Shaping a minibinder for aegerolysin Aa-Pri1

The target is aegerolysin Aa-Pri1 from Hypocreales, possibly one domain of the full protein: MAYAQWIILAIYNGLADGSITIKNVNLKLGKFFGESSMDYEMSADRINRKTIVTNETRYVRACGRAHSPSGTEGSLELYQADVKICKIYWSCPWGSKSNEFRIEDHDPTTSQYWVNCGPYSRESGAIGVVTLAIKPAWRYST

The starting design is a minibinder of 63 residues: MSDDDERDARDRRNEFVLRVLQALNALWNLARRQGNPGAAAILSEAQAETLKFMYSDDDDDRQ

Predicted complex (target, then binder):
């Protein structure tokens, strides 16, 4: 089945000295899905604590539900060990409403992490693929 | 072929699939702006079919 409301987060770990872990997954609307089909729901528990090793890209995928005008909305946090990198929020609403995507809890002037977000759609329909790259901030690069 | 080489090949293939999905999403929005729901429906089906080409056993195997 085709779903018009979806997001795929492609998270790249550019940190030389540690894995990135996903924590505090909160899915308000829709479902997570696996790489093969938007019809096969993946639990939030499988997303929570997912680990991204150095130079690896891992994916978080969410969409609306069949037979329900829900879209998808949620958030998750990225950590290196006990250090919070950022919070990611998405909203891909049903209907002709605008999409939202935000990187929260990250101050680029003080953080030890550089967080880069590629382009995405603010229009109605799917947010699309959002590429996130995590690297050391300039003053922490070696 | 090493495990690192296999992972790199899968990552490059998945990256290509994701670029195709991004392009299809842009066309979907164009079809919406043109008031063409038939084209939007075809593009949604193309997105669903394109997703089937992603290869990443690592997500399933590591859980």
């Amino acid at each position: 089945m085709a779903y018009a409301q979806w997001i795929i987060l492609a998270i790249y770990n550019g940190l030389a000295d540690g894995s990135i872990t996903i924590k505090n997954v909160n899915l308000k609307l829709g479902k997570f899905f696996g790489e093969s089909s938007m019809d096969y729901e993946m639990s939030a528990d499988r997303i929570n604590r997912k680990t991204i090793v150095t130079n690896e890209t891992r994916y978080v995928r969410a969409c609306g539900r069949a037979h329900s005008p829900s879209g998808t909305e949620g958030s998750l946090e990225l950590y290196q060990a006990d250090v919070k990198i950022c919070k990611i929020y998405w909203s891909c609403p049903w209907g002709s409403k605008s999409n939202e995507f935000r990187i929260e809890d990250h101050d680029p002037t003080t953080s030890q992490y550089w967080v880069n977000c590629g382009p995405y759609s603010r229009e109605s329909g799917a947010i699309g693929v959002v590429t996130l790259a995590i690297k050391p901030a300039w003053r922490y690069s070696t | 072929m090493s495990d690192d080489d296999e992972r790199d090949a899968r990552d490059r293939r998945n990256e290509f699939v994701l670029r195709v999905l991004q392009a299809l999403n842009a066309l979907w929005n164009l079809a919406r702006r043109q008031g063409n729901p038939g084209a939007a429906a075809i593009l949604s089906e193309a997105q669903a079919e394109t997703l089937k080409f992603m290869y990443s056993d690592d997500d399933d195997d590591r859980q």

The binder lays two helices across the target's strands at Trp6, Ile8, Tyr59 and Val129. Its first helix also reaches the target loop from Glu123 to Ala126, its second meets the loop around Phe33 and Ser37, and its acidic tail lies near the target's Arg46, Lys50 and Arg58.

All structures and binding changes here are computed, not measured, with each outcome reflecting how a structure prediction model rates that variant's interface. Every replacement is made in the binder, on the running best, which begins as the starting design.

Trial 1 combines Arg32Lys, Leu51Glu and Asp58Glu, for a large predicted loss. The variant has no reliable placement on the target. Previously, binder Arg32 had no lasting contact, Asp58 made a backbone hydrogen bond to the target's Arg58, and Leu51 rested against the target's Phe33 and Ser37. Putting a charge beside that aromatic ring is a plausible culprit, though the replacements cannot be separated here.

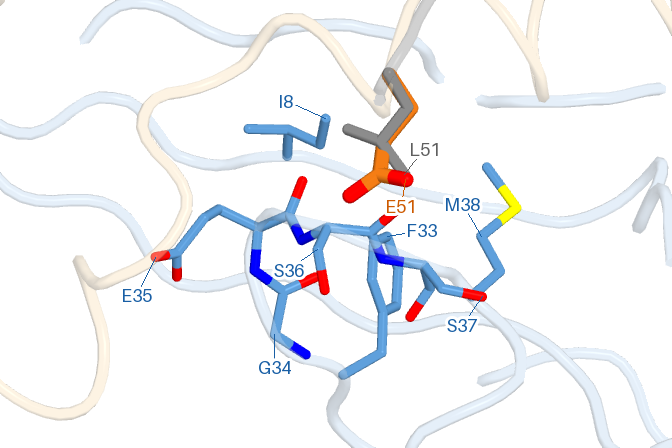
Leu51Glu overlaid on the earlier pose, with the old side chain in gray, the new in orange, and target residues including Ile8, Phe33 and Ser37 in blue. In every panel, a dashed line is a polar contact in that particular model; only those that persist from model to model count as bonds in the text.

In trial 2, Leu21His, Arg33Glu and Asp59Leu are predicted to weaken binding severely, leaving the pose uncertain. Binder Leu21 only grazed the target's Trp6, Ile8 and Val129, but the other two held salt bridges: Arg33 with target Glu123, and Asp59 with target Lys50 and Arg58. Reversing one charge, removing another and adding a polar ring near a greasy patch could each contribute.

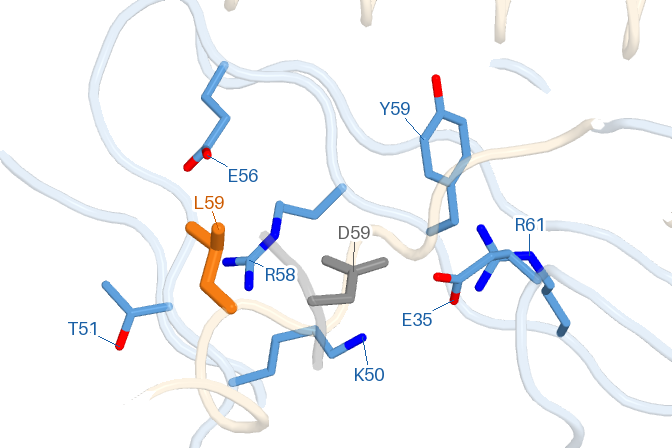
Asp59Leu overlaid on the earlier pose, near the target's Lys50, Arg58 and Tyr59.

Trial 3 makes Gln22Thr alone and brings a predicted gain. The glutamine lay against the target's Val129 and hydrogen bonded to its backbone, whereas the shorter threonine just brushes it. Elsewhere, binder Asp57 picks up a salt bridge with target Arg58. A smaller side chain may let the binder settle differently, but the local contacts do not explain the gain. Thr22 enters the running best.

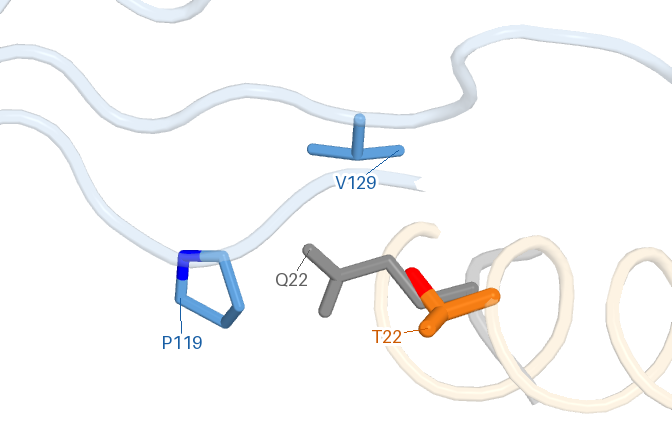
Gln22Thr beside the target's Pro119 and Val129.

Gln47Glu, in trial 4, is predicted to be very harmful, and no dependable pose emerges. Binder Gln47 both leaned on the target's Trp6 and hydrogen bonded to it. Glutamate is nearly the same shape, so chemistry is the likely problem: a charged group is costly to shield from water against a tryptophan, and it cannot donate hydrogen bonds as the amide can.

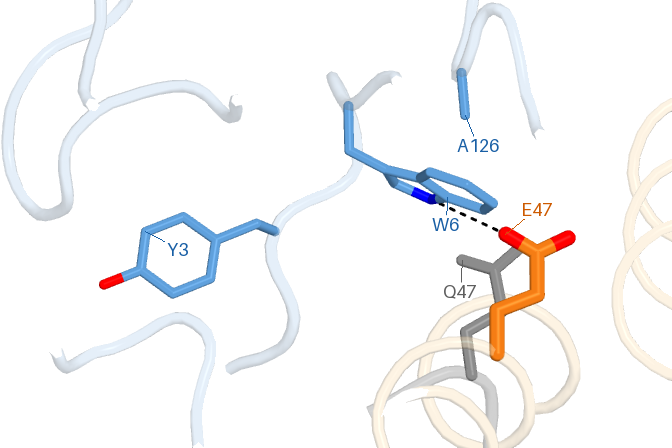
Gln47Glu with the target's Tyr3, Trp6 and Ala126.

Trial 5 tries Asn25Phe, Arg33Lys and Tyr55Ala, and the predicted loss is large. Binder Asn25 had touched the target's Ala126 and hydrogen bonded to its backbone, Arg33 had paired with target Glu123, and Tyr55 had no persistent partner. Phenylalanine may be too bulky beside that target loop, but with no trustworthy pose for the variant, this is only a guess.

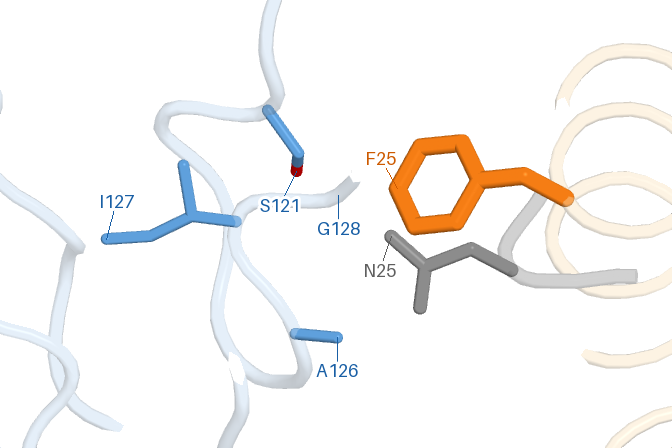
Asn25Phe beside the target's Ser121, Ala126, Ile127 and Gly128.

With Arg33Trp, Ser44Gln and Arg62Ile, trial 6 is predicted to weaken binding greatly. Binder Trp33 still lies against target Glu123 but cannot form a salt bridge. Ile62 gives up the arginine's salt bridge to target Glu56 and only skims target Glu35. Gln44 sits more firmly on target Ala4 than the serine did, and binder Asn14 gains contact with target Tyr59. The lost charge pairs may outweigh this added packing.

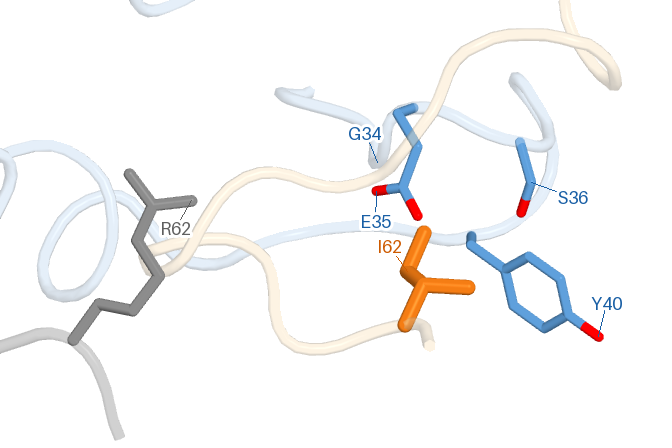
Arg62Ile, with the old binder overlaid on the new pose, near the target's Gly34, Glu35, Ser36 and Tyr40.

Trial 7 tests Leu18Met, which produces a large predicted loss. The leucine contacted the target's Ile8, Tyr59 and Val129, and methionine keeps only the latter two. Binder Leu21 gains contact with target Trp6, while Leu51 leaves target Ser36 and Ser37. Both side chains are hydrophobic, so methionine's extra length may be what upsets the fit.

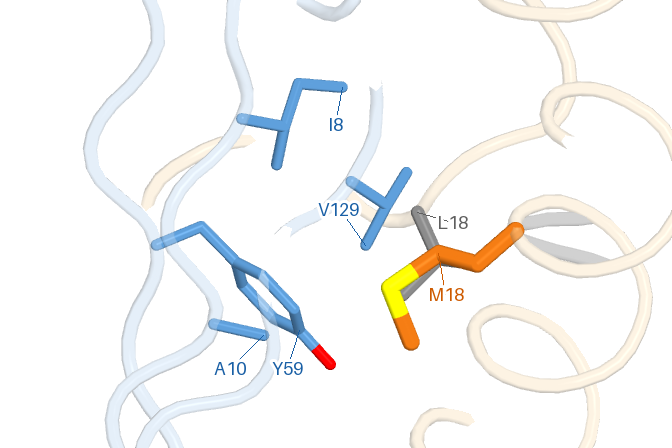
Leu18Met among the target's Ile8, Ala10, Tyr59 and Val129.

Trial 8, Met54Ile, is also predicted to be strongly harmful. Isoleucine rests on the target's Tyr59 just as methionine did. Binder Leu51 trades target Ser36 and Ser37 for Ile8, and binder Asp58 comes against target Lys50. These contacts offer no clear cause, although a stiff, branched side chain may follow the tyrosine's surface less well than flexible methionine.

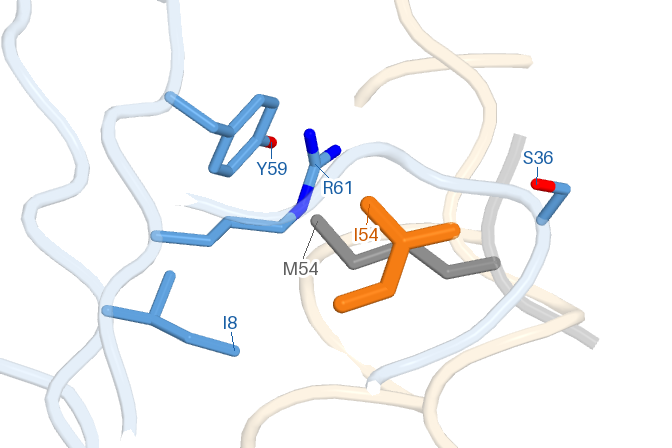
Met54Ile with the target's Ile8, Ser36, Tyr59 and Arg61.

In trial 9, Leu21Phe, Gln47Asn and Met54Arg give a steep predicted loss, and the model cannot settle on a pose. Position 21 becomes bulkier near the target's Trp6, position 47 shortens the amide's reach toward that same ring, and position 54 puts a charge where methionine met target Tyr59. Any of these could be responsible.

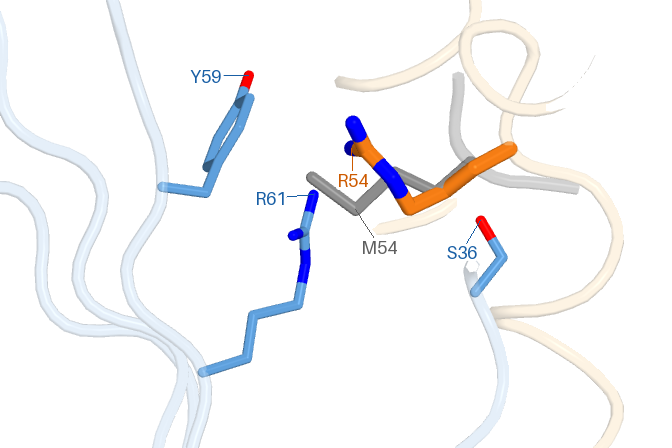
Met54Arg overlaid on the earlier pose, near the target's Ser36, Tyr59 and Arg61.

Tyr55Ser, in trial 10, is predicted to be harmless, with no real benefit either. The tyrosine had no regular contact, and the serine only grazes target Glu35, so the ring appears to contribute little. The salt bridge from binder Asp57 to target Arg58 disappears, suggesting that it is dispensable too. The running best keeps Tyr55.

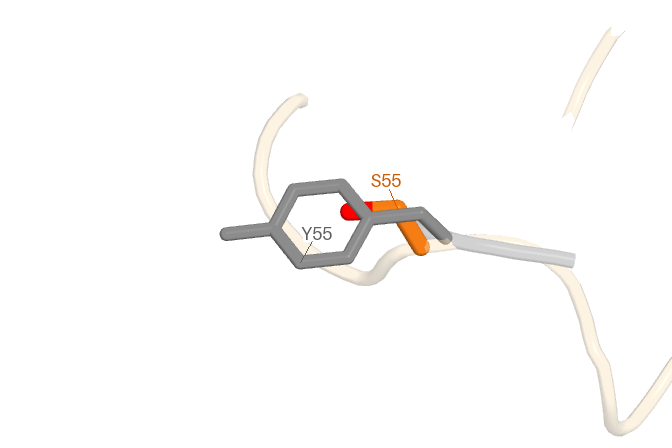
Tyr55Ser, with no target residue near enough to draw.

Trial 11 groups Gln47Ser, Met54Leu and Asp57Glu, and is predicted to weaken binding. Binder Ser47 loses the hydrogen bond to target Trp6 and hardly reaches it. Glu57 drops the aspartate's contacts with target Arg58, Tyr59 and Arg61. Leu54 keeps target Tyr59, adding Ile8 and a backbone hydrogen bond to Arg61, and binder Leu21 closes on target Trp6 and Val129. These additions evidently do not compensate.

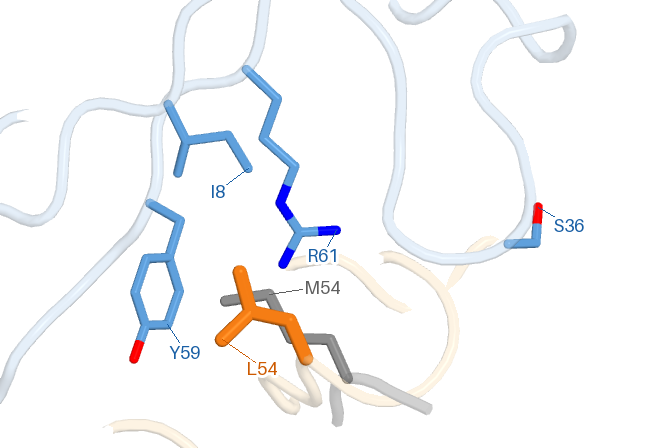
Met54Leu, as part of the combined variant, with the target's Ile8, Ser36, Tyr59 and Arg61.

Trial 12 isolates Met54Leu, and the result is again a predicted loss. Leucine makes the same contacts with the target's Ile8, Tyr59 and Arg61, while binder Leu51 leaves target Ser36 and Ser37 and binder Asp57 loses its bridge to target Arg58. This replacement could account for the previous outcome by itself. Leucine fares less badly than isoleucine, but unbranched methionine seems the better fit despite having fewer partners.

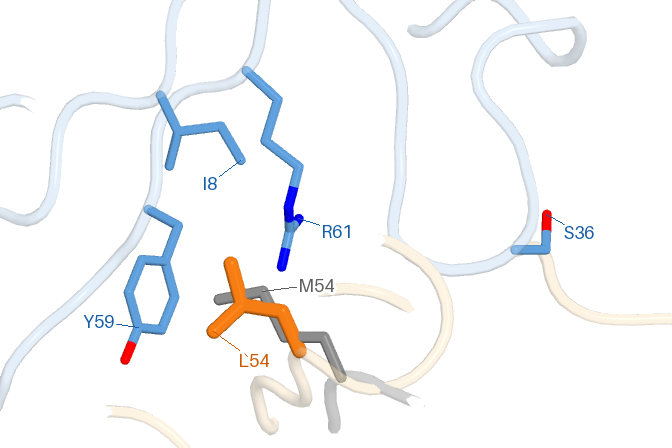
Met54Leu on its own, with the target's Ile8, Ser36, Tyr59 and Arg61.

Asn29Asp, in trial 13, is predicted to be very harmful and leaves the binder without a convincing pose. Binder Asn29 sat against the target's Glu123. Aspartate keeps the shape but puts a negative charge beside another, so repulsion is the likely explanation.

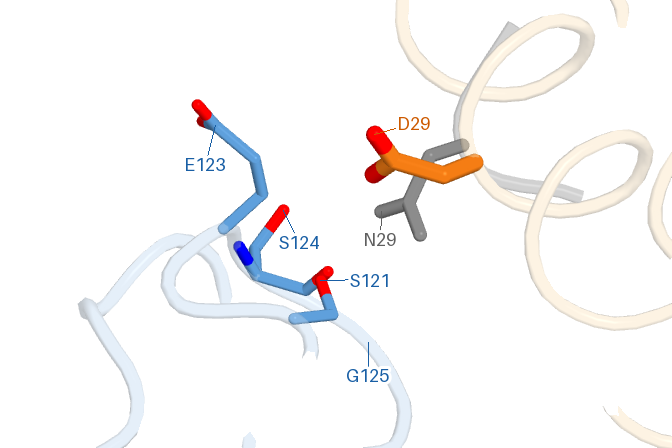
Asn29Asp next to the target's Ser121, Glu123, Ser124 and Gly125.

Trial 14 brings together Asn14Thr, Leu51Ile and Asp58Glu, for a large predicted loss and an unresolved pose. Binder Asn14 had only light contact with target Tyr59, as did Asp58 with target Lys50, while Leu51 nestled among the target's Phe33, Ser36, Ser37 and Met38. Those contacts do not reveal which replacement does the damage.

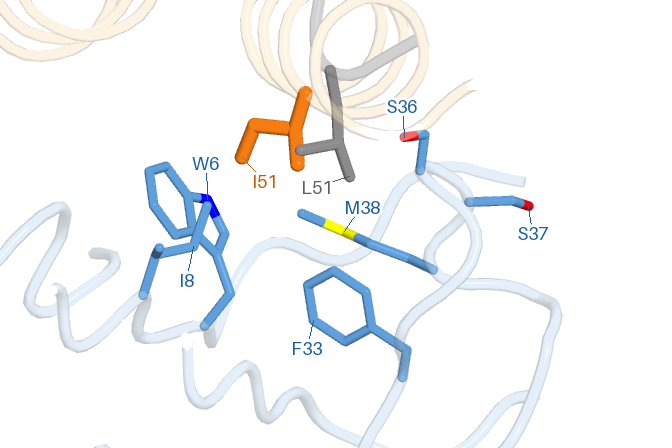
Leu51Ile overlaid on the earlier pose, among the target's Trp6, Ile8, Phe33, Ser36, Ser37 and Met38.

Trial 15 takes Leu51Ile alone, and it is predicted to strengthen binding. Isoleucine keeps the target's Phe33 and Met38 and exchanges Ser36 and Ser37 for Ile8, while binder Leu21 gains contact with target Trp6. More uniformly hydrophobic surroundings probably suit this side chain. Leaving the serines is therefore not harmful in itself, and the previous loss must involve Asn14Thr or Asp58Glu. Ile51 is carried forward.

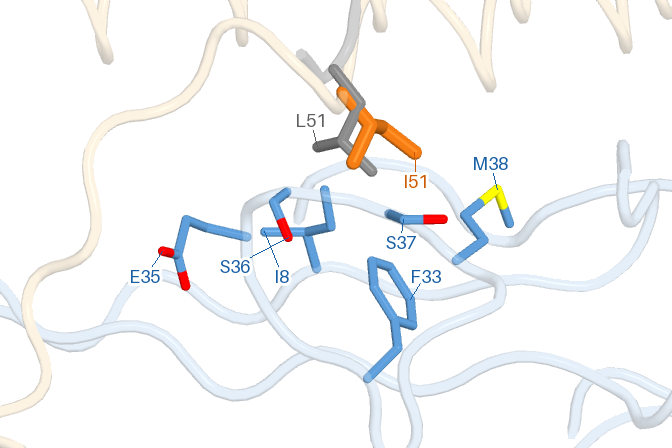
Leu51Ile with the target's Ile8, Phe33, Ser36, Ser37 and Met38.

In trial 16, Leu18Ala, Tyr55Leu and Asp57Glu yield a predicted gain, and the pose shifts. Binder Ala18 keeps target Val129 but loses Ile8, and Glu57 gives up the aspartate's hydrogen bonds to target Arg58 and Tyr59. Where Tyr55 merely brushed target Arg61, Leu55 lies against it and against target Phe33, Gly34, Glu35 and Ser37. Binder Ile51 now reaches target Trp6, and Met54 reaches target Ile8.

The small alanine may make room for the second helix to seat more closely, which would fit the poor showing of the longer methionine at position 18. No single replacement can claim the credit, and all three join the running best.

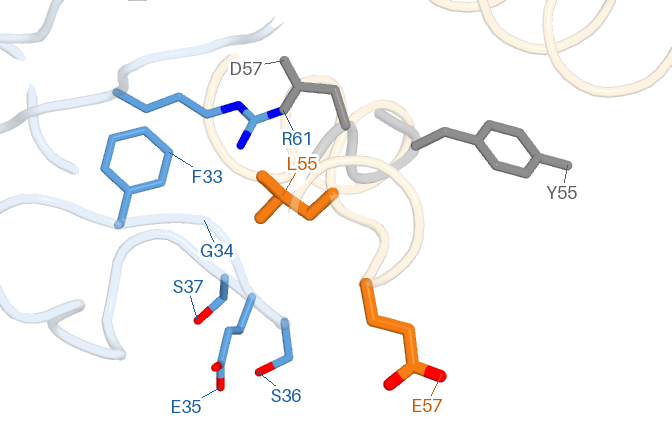
Tyr55Leu and Asp57Glu, with the old binder overlaid on the new pose, near the target's Phe33, Glu35, Ser37 and Arg61.

Trial 17 makes Asp58Glu alone, with essentially no predicted change. The aspartate had no stable partner in this pose, and the longer glutamate forms a salt bridge with target Arg61. A bridge from a flexible tail may simply be worth little. This casts suspicion on Asn14Thr in trial 14, although the pose has since moved. Asp58 stays.

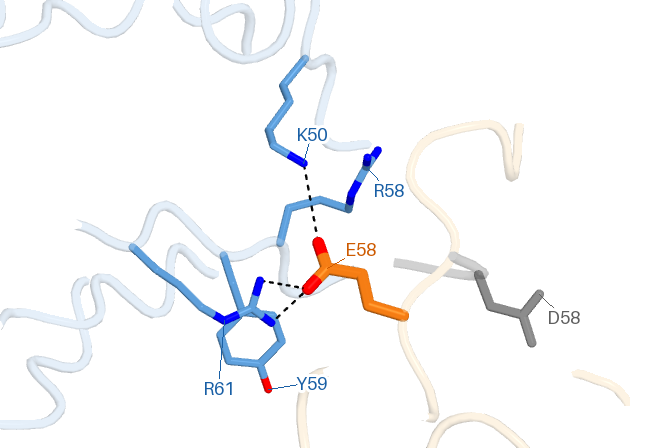
Asp58Glu near the target's Lys50, Arg58, Tyr59 and Arg61.

Arg32Lys, in trial 18, is predicted to be harmless and is not kept. Neither side chain holds on to the target, and the charge is unchanged. With Asp58Glu also neutral, Leu51Glu becomes the likeliest cause of the loss in trial 1, though that variant was built on an earlier design.

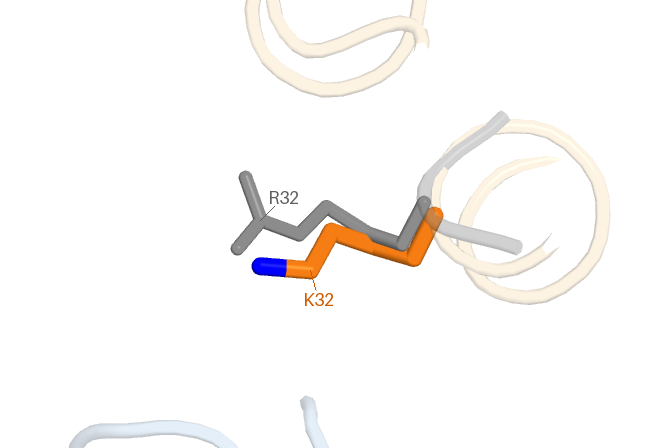
Arg32Lys, with no target residue in drawing range.

Trial 19 combines Asp8Ile, Asn25Val and Glu45Arg, which together are predicted to be helpful. Binder position 8 has no lasting contact before or after, and Arg45 touches target Ala2 more lightly than the glutamate did. Val25 abandons the hydrogen bond to target Ala126 and rests on target Trp6, while binder Trp28 gains contact with target Ser124. Extra hydrophobic cover for Trp6 is an appealing explanation, but it is not tested alone. All three are kept.

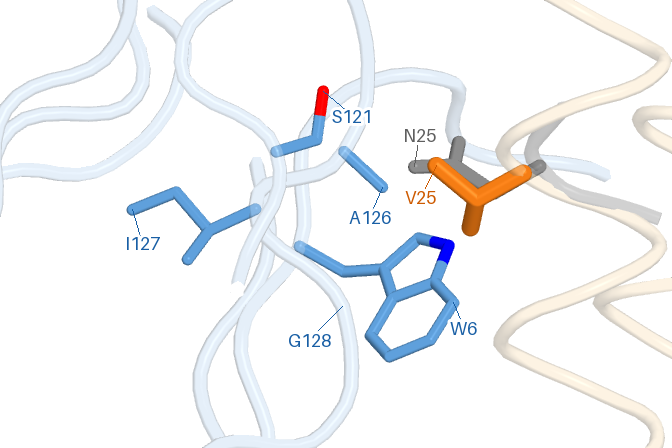
Asn25Val with the target's Trp6, Ser121, Ala126, Ile127 and Gly128.

That variant is the best overall, with a confidently modelled interface and a large predicted gain over the start. It carries Asp8Ile, Leu18Ala, Gln22Thr, Asn25Val, Glu45Arg, Leu51Ile, Tyr55Leu and Asp57Glu: MSDDDERIARDRRNEFVARVLTALVALWNLARRQGNPGAAAILSRAQAETIKFMLSEDDDDRQ

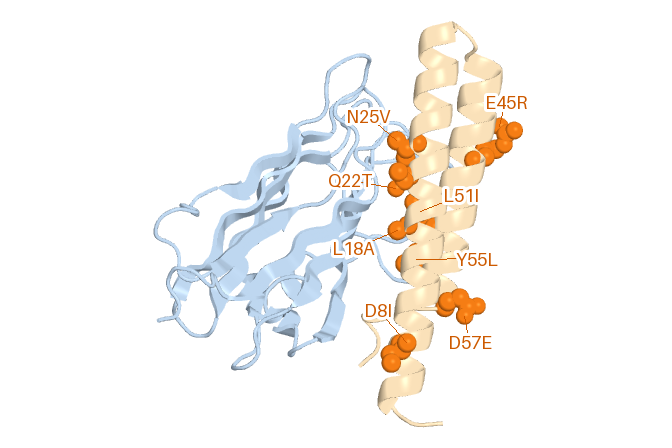
The whole final complex, with the target in pale blue, the binder in pale orange, and side chains that differ from the start as orange spheres.

For this target, the predictions favor closely fitted hydrophobic side chains over its Trp6, Ile8, Phe33, Tyr59 and Val129. On the binder, that means isoleucine at 51 and flexible methionine at 54, with Leu21 and the neutral amide of Gln47 against target Trp6. Threonine is preferred to glutamine at binder position 22. The best design also has a small alanine at 18, valine at 25 and leucine at 55, though each is supported only as part of a group.

Around the edge, the predictions favor neutral Asn29 beside the target's Glu123. Binder Arg33, which forms a salt bridge with that glutamate, and Asn14, which hydrogen bonds to target Tyr59, also look worth keeping, although neither is replaced alone. The binder's acidic tail meets the target's Lys50 and Arg58, but individual salt bridges from the tail region can come and go with little predicted effect.

The models argue against negative charge at binder positions 29 and 47, and probably 51, against methionine at 18, and against branched side chains at 54. At this site, shape and charge appear to matter more than simply adding contacts.